# Side-chain replacements in a minibinder for a bacterial methylated-DNA--[protein]-cysteine S-methyltransferase

Target sequence: MRLAYETGFGTGWVVFEGDTILETVLPGGSTPDTPICTDPPPEVEMLTACLDRYFGGDPNAWKPDQELVDRAHTPFLRAVYRVVSAIPPGHVMSYGEVAAAAGSPGAARAVGQAMARNRFAPIIPCHRVVPASGGIGRYGGGPDLKRAMLDMEAAGG

Starting binder, the first baseline: SFDEVMDRGLELLDAVRKNGGANAERYERIFKEIVEELEAMDTDDASAFKEFLIDEYIVKMERQQ

Modelled complex:
Amino acid sequence: MRLAYETGFGTGWVVFEGDTILETVLPGGSTPDTPICTDPPPEVEMLTACLDRYFGGDPNAWKPDQELVDRAHTPFLRAVYRVVSAIPPGHVMSYGEVAAAAGSPGAARAVGQAMARNRFAPIIPCHRVVPASGGIGRYGGGPDLKRAMLDMEAAGG
Amino acid sequence: SFDEVMDRGLELLDAVRKNGGANAERYERIFKEIVEELEAMDTDDASAFKEFLIDEYIVKMERQQ
Repeated sequence: MRLAYETGFGTGWVVFEGDTILETVLPGGSTPDTPICTDPPPEVEMLTACLDRYFGGDPNAWKPDQELVDRAHTPFLRAVYRVVSAIPPGHVMSYGEVAAAAGSPGAARAVGQAMARNRFAPIIPCHRVVPASGGIGRYGGGPDLKRAMLDMEAAGG
Repeated sequence: SFDEVMDRGLELLDAVRKNGGANAERYERIFKEIVEELEAMDTDDASAFKEFLIDEYIVKMERQQ
């Protein structure tokens, strides 16, 4: 099932099965090939409302979500999700800093792959992970969206 | 090299997503080969990417059941 949230950056989606969140799709992303939901579970409805508020300019629309962190099966990915989820709005970490904080200081490239394939953006806030070199880096929603999100968070901080 | 093994792992994940369970035994053999190659590398990146790949493979197989 999928449920839309509408933003100034385009349509995003929450993909779910029963009351389980499977993934989130950033605004302007590809439409999932799952059926449209007409009677969403309360948890899915709450998540889409949080995403609406966030992209409407509220950098504090949700709190860190331990349940999504716990969806990681392996110690490495769980540690990465935990570290990234703890980055407050208006703050950033480098890929290398996330790797070190996750207990694998040489794993910056693996962190990069984990962020590129983050199923729960922006709730797991991988947009707050940037290259040490000072650029914007890669983002599933594209560099313009990542920049806009970081700018909004910095202004709201 | 780590780059080559990483690229093969990412290609496997994409293939599983696109083709579903039609080639499940073949994908599992390839998955195990890639994991073994990563285990033979003694680096943080290889160990961490192995865990990431296992995580993603589990999720993709769960969605196809």

Every structure and binding effect described here is a computational prediction, not a measurement.

## L10F+D55M+V59L+E62R

In the binder's third helix, D55 hydrogen-bonds to target H73 and T74, V59 rests on target R119, and E62 grazes H73. L10, in the first helix, meets target Q113. Replacing all four is predicted to hurt binding severely. No reliable pose emerges, possibly in part because methionine cannot reproduce the aspartate's hydrogen bonds.

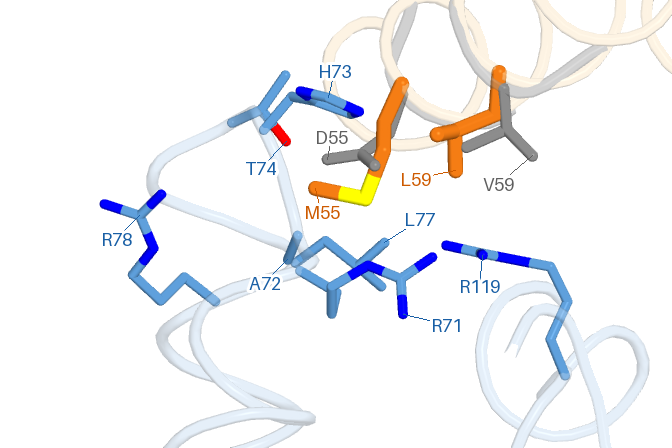
D55M and V59L overlaid on the baseline pose near target H73, T74 and R119, with old side chains gray, new ones orange and target residues blue. Throughout, dashed lines are the polar contacts of just the one model drawn; the text counts only contacts that most of the models share.

## F52Y+D55Q

Binder F52 lies against target Q113, A114 and R117, one turn from D55. Set against the baseline, this variant is a much weaker predicted binder. Y52 touches target L77 instead, Q55 merely rests on H73, and binder E51 loses its hold on T74 and F76. The larger side chains may push the helix out of register.

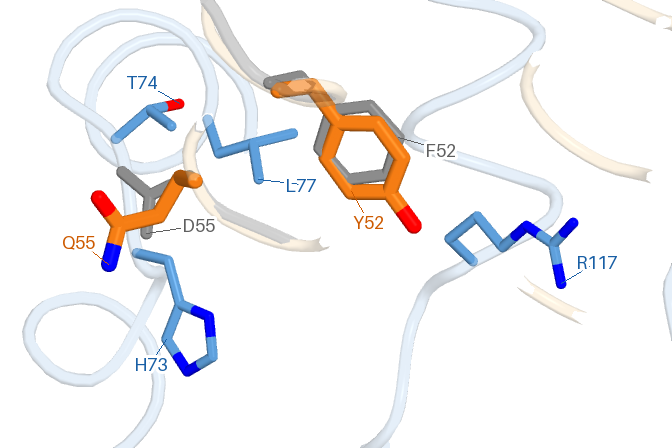
D55Q and F52Y near target H73, T74, L77 and R117, with the old binder overlaid on the new pose.

## L10Y+D55I

Binder L10 touches target Q113, while D55 bonds to the backbone of the target's H73–T74 loop. The binder with these replacements falls far below the baseline in the calculations and finds no dependable pose. Isoleucine could leave that backbone without a partner, although the bulky tyrosine may also contribute.

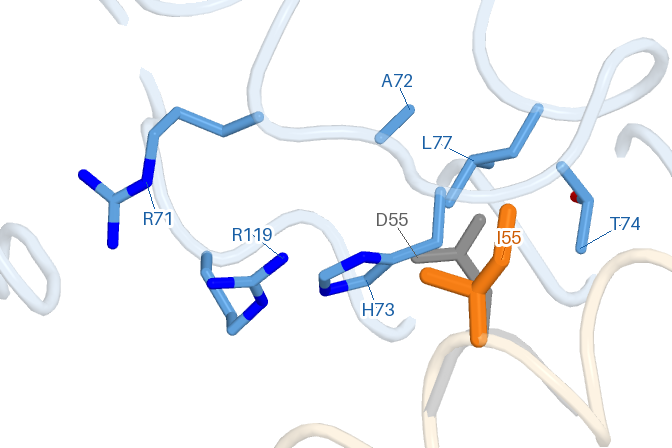
D55I overlaid on the baseline pose near target H73, T74 and L77.

## A48Y+E56R

Binder A48 sits against target F76, and E56 lies just within reach of target R117 and R119. The calculations indicate that this pair strongly disfavors complex formation. With no credible pose, the reasons are conjectural: tyrosine may crowd F76, and arginine brings positive charge toward an already positive surface.

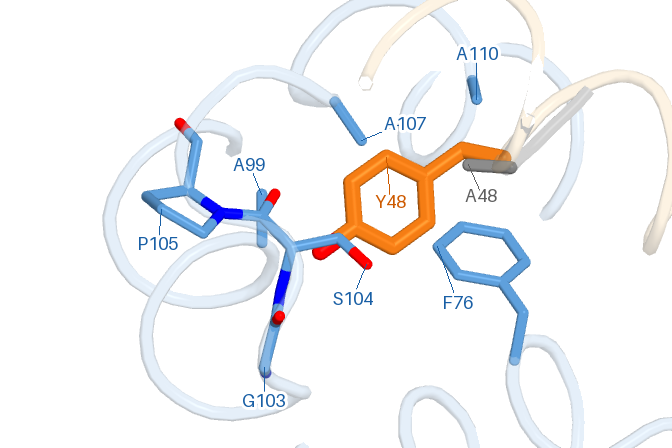
A48Y overlaid on the baseline pose near target F76, A107 and A110.

## L10Q+D44P+A48G+F52V

Binder D44 bonds to the backbone of target G106, A48 meets target F76, F52 covers Q113, A114 and R117, and L10 touches Q113. Together, the replacements are predicted to help binding greatly, and the variant becomes the baseline.

Q10 hydrogen-bonds to target R117, P44 rests on G106 and A107, G48 only skims F76 and A110, and V52 fits against F76, Q113 and A114. Binder D45 gains a bond to the target's A108 backbone and D55 a salt bridge to R119, while D14 loses its bridge to R117. Smaller side chains may let the helix sit closer, and proline suits a helix's first turn, but no single replacement can take the credit.

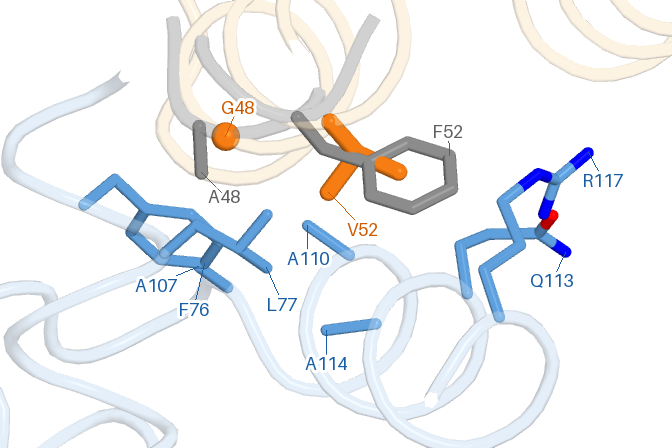
F52V and A48G near target F76, A110, Q113 and A114.

## F49Y+E62H

Binder F49 leans on target Q113, and E62 brushes target H73. Compared with the baseline, this variant is a roughly equivalent predicted binder and is not retained. Y49 preserves the Q113 contact and H62 makes no lasting one, suggesting that the added hydroxyl is tolerated and E62 contributes little.

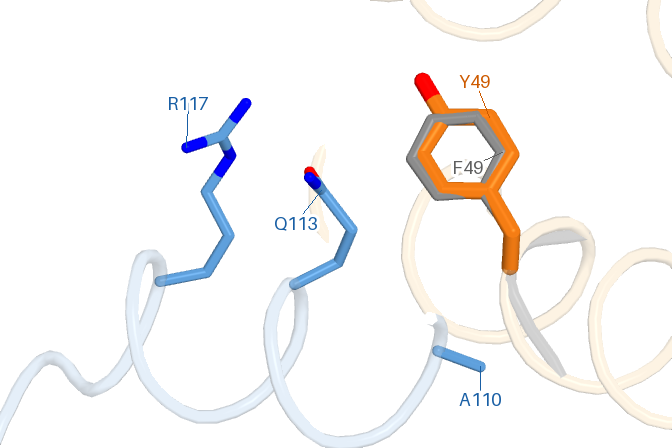
F49Y near target A110, Q113 and R117.

## F31L+D42G

Neither F31, in the binder's second helix, nor D42, in the following loop, steadily touches the target. The binder with this pair outbinds the baseline in the prediction and takes its place. The new residues also stay clear of the target, so contacts do not explain the gain; internal packing or loop flexibility might.

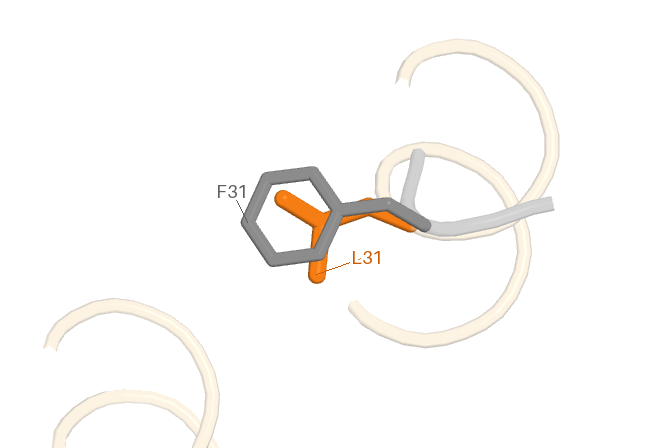
F31L, with no target residue close enough to be drawn.

## Q10L+G48E+E56N+E62D

Binder Q10 bonds to target R117, E56 rests on the same arginine, G48 skims F76, and E62 grazes H73. The calculations indicate that these replacements heavily disfavor the complex. E48 gains a hydrogen bond to target S104, but L10 cannot bond to R117, and binder E51 and I54 lose contacts with target T74. Filling the space at position 48 may displace the helix.

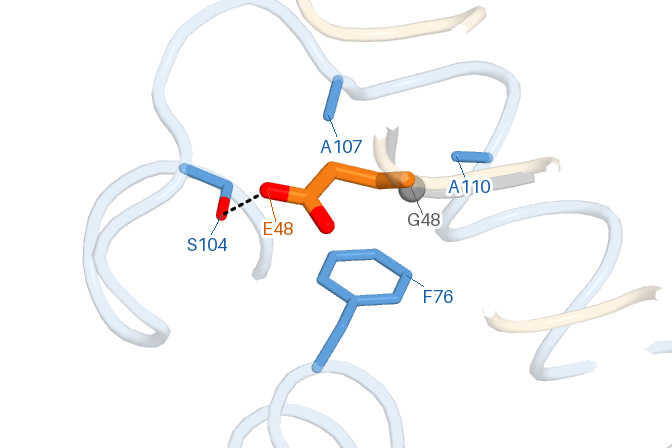
G48E near target F76, S104, A107 and A110.

## F2S+L13I+P44N+A46D

Binder F2 lies on target R109 and P44 on G106 and A107; L13 scarcely reaches R117, and A46 has no steady partner. This set is predicted to hurt binding badly, leaving no trustworthy pose. Losing both the aromatic ring and the proline could loosen this end of the interface.

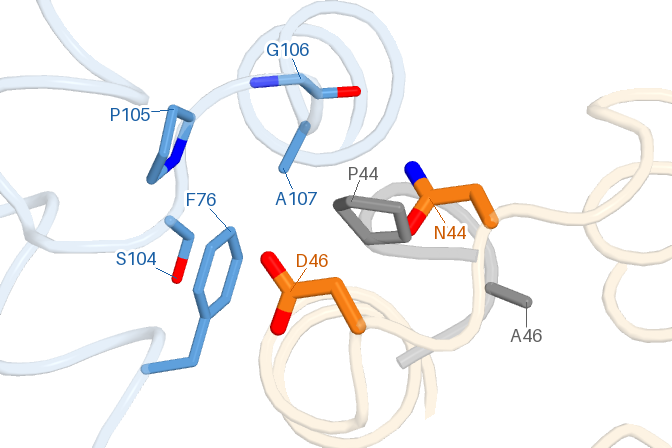
P44N and A46D overlaid on the baseline pose near target G106 and A107.

## F2Q+I58L

Binder F2 covers target R109, and I58 touches target H73. Relative to the baseline, this variant is a weaker predicted binder. L58 keeps its contact, but Q2 hardly reaches R109, and binder D55 loses its bridge to R119. An aromatic face probably suits the flat, charged end of R109 better than an amide does.

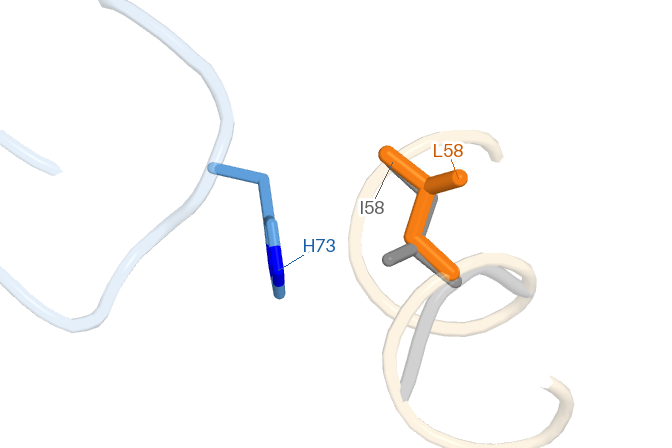
I58L beside target H73.

## F2S+M6R+E51D+V59P

Binder F2, M6 and V59 rest on target R109, Q113 and R119, respectively, while E51 bonds to T74 and the F76 backbone. The binder with these replacements is predicted to underperform the baseline by a wide margin, and its pose is unresolved. Proline may break the third helix, and the new arginine may repel the target's arginines.

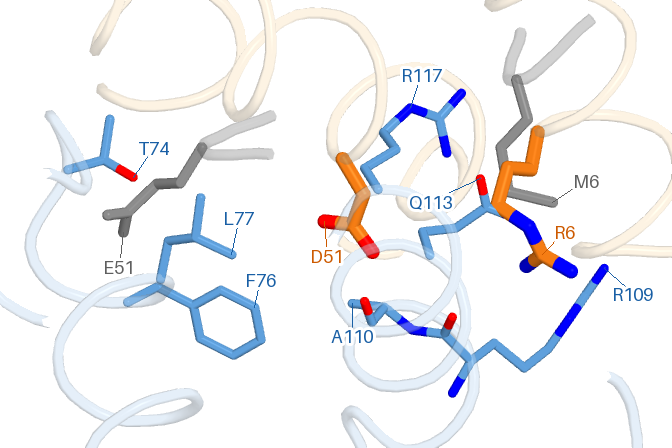
E51D and M6R overlaid on the baseline pose near target T74, F76, R109 and Q113.

## G48S+E51D+D55E+R63W

Binder G48 skims target F76, E51 and D55 hold the H73–L77 stretch, and R63 bonds to the L22 backbone and pairs with E23. The calculations indicate that this combination disfavors complex formation. D51 retains the glutamate's contacts, S48 meets F76, and E55 bonds to H73 and T74 but not R119. W63 only rests on L22 and E23, so lost polar interactions may account for the decline.

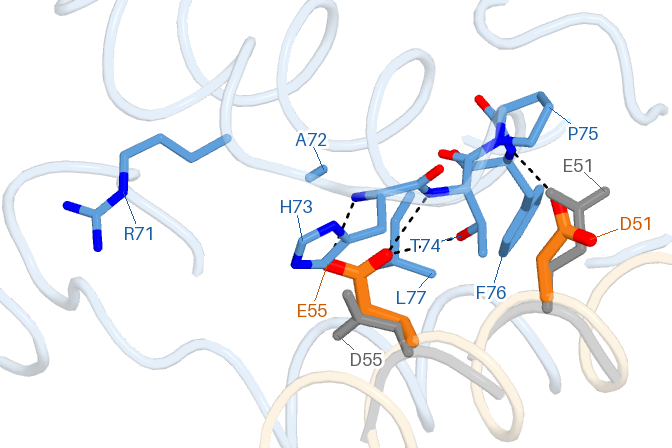
D55E and E51D near target H73, T74, F76 and L77.

## D3S+L13I

Binder D3 forms a salt bridge with target R109, and L13 lightly touches R117. These replacements are predicted to leave binding essentially unchanged, and the baseline stands. S3 hydrogen-bonds to R109, apparently an adequate substitute, while I13 has no steady contact. Binder D55 loses its bridge to R119 without evident cost.

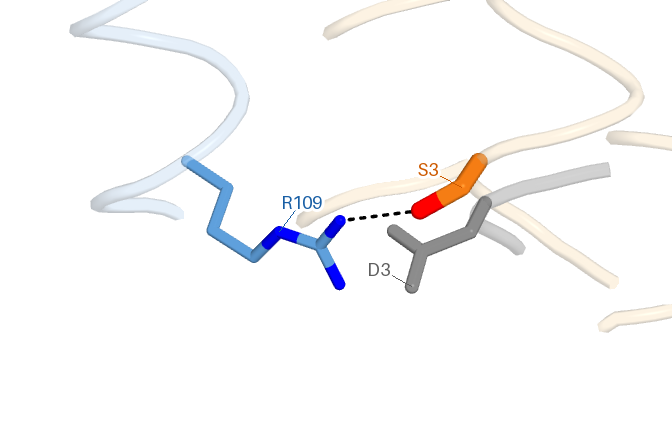
D3S beside target R109.

## D55N+E56Q

Binder D55 bonds to target H73 and pairs with R119, while E56 lies on R117. Set against the baseline, the variant is a comparable predicted binder and is not adopted. N55 keeps the bond to the H73 backbone and the contact with L77, and Q56 still meets R117. At position 55, a short hydrogen-bonding side chain seems to matter more than charge.

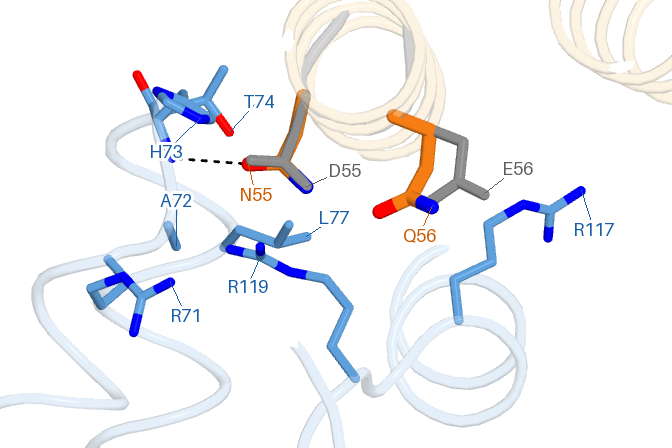
D55N and E56Q near target H73, L77, R117 and R119.

## L13I+F49M+I54L+E62T

Binder F49 touches target Q113 and I54 touches T74, whereas L13 and E62 only graze R117 and H73. The binder with these replacements underperforms the baseline in the model. M49 still reaches Q113, but L54 nearly loses T74, and I13 and T62 have no steady partners. Looser packing is a plausible cause.

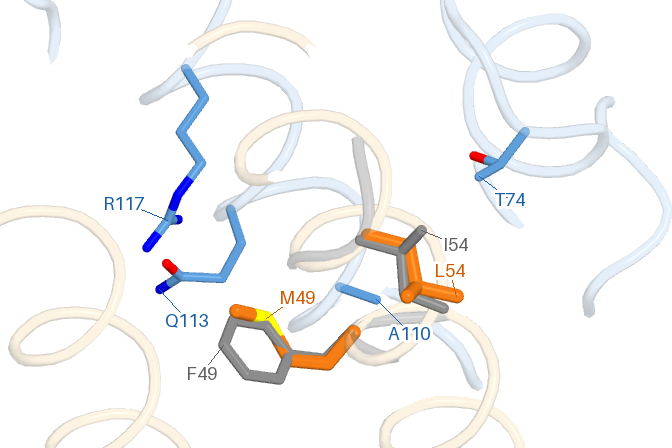
F49M and I54L near target T74 and Q113.

## D3H+Q10L+I58F+R63K

Binder D3 pairs with target R109, Q10 bonds to R117, I58 meets H73, and R63 holds L22 and E23. The calculations indicate that this set sharply disfavors the complex. H3 lets go of R109, L10 and F58 barely reach the target, and K63 keeps only the E23 salt bridge. New polar contacts from binder D45 and E51 apparently cannot offset these scattered losses.

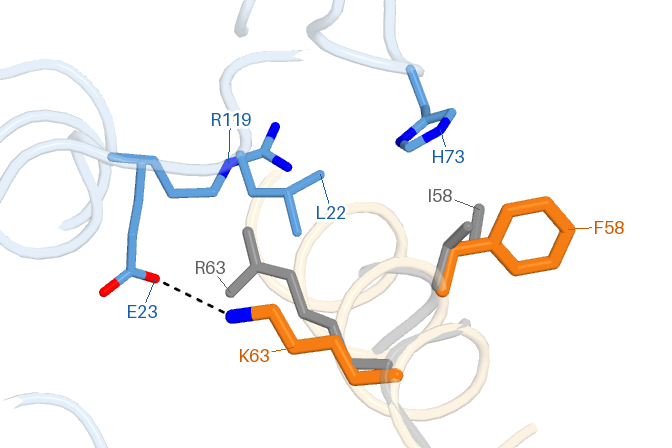
R63K and I58F near target L22, E23, H73 and R119.

## F2M+D3I+F49M+V52R

Binder F2 and D3 engage target R109, F49 meets Q113, and V52 nestles against F76, Q113 and A114. Replacing them is predicted to hurt binding drastically, and no convincing pose is found. Arginine is probably too long and too charged for the valine's site, and isoleucine offers R109 no polar partner.

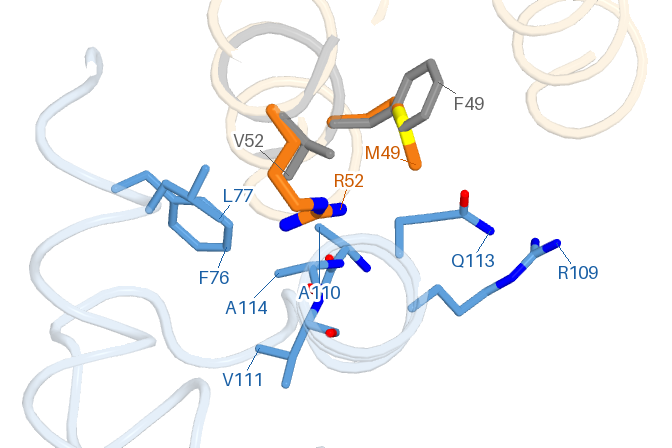
V52R and F49M overlaid on the baseline pose near target F76, Q113 and A114.

## F2S+G21L+P44D+E62R

Binder F2 covers target R109, P44 meets G106 and A107, E62 brushes H73, and the loop residue G21 has no steady target contact. Against the baseline, this variant is a weaker predicted binder. D44 restores the bond to the G106 backbone and R62 bonds to H73, but S2 scarcely touches R109. Binder D45 and R63 also lose backbone bonds to target A108 and L22, and the losses seem to outweigh the gains.

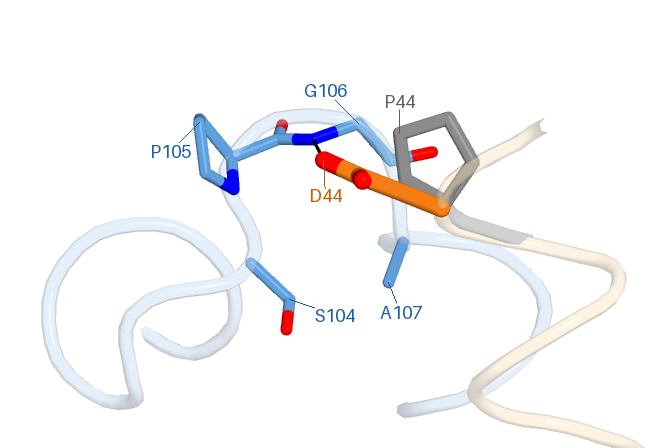
P44D near target S104, G106 and A107.

## The resulting design and what the target asks of a binder

The best design carries L10Q+F31L+D42G+D44P+A48G+F52V. It has a confidently modelled interface and is predicted to bind far better than the starting binder.

Final sequence: SFDEVMDRGQELLDAVRKNGGANAERYERILKEIVEELEAMGTPDASGFKEVLIDEYIVKMERQQ

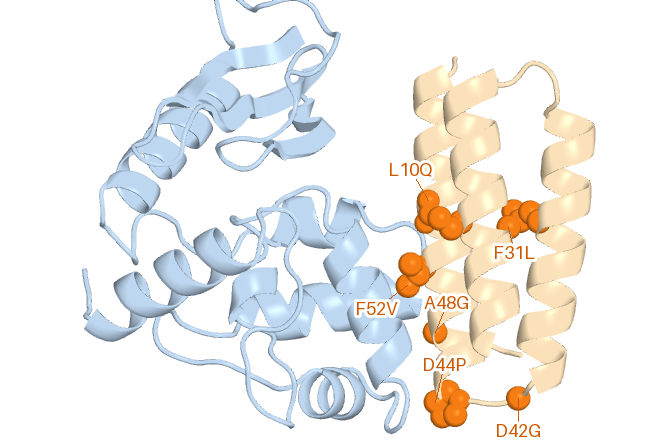
The final complex, with the target pale blue, the binder pale orange and side chains that differ from the start as orange spheres.

The predictions favor a third helix held by hydrogen bonds to the target's backbone: binder D45 to A108–A110, E51 to T74 and F76, D55 to H73, and R63 to L22, supplemented by its salt bridge to E23. Position 55 appears to need a short polar residue, aspartate or asparagine. Between these anchors, the favored combination is compact, with proline at 44, glycine at 48 and valine at 52 facing target G106, A107, F76 and A114. Phenylalanine or tyrosine serves at 49 against target Q113, and the isoleucines at 54 and 58 pack against T74 and H73.

In the first helix, the predictions favor phenylalanine at 2 and aspartate or serine at 3 for target R109, and glutamine at 10 for target R117. Away from the interface, they favor L31 and G42 as a pair.

Because replacements were always combined, the cautions are inferences. The calculations argue against bulk at binder positions 48 and 52, longer or nonpolar residues at 55, removal of the ring at 2, proline within the third helix at 59, and new arginines at 6, 52 or 56, close to the target's own.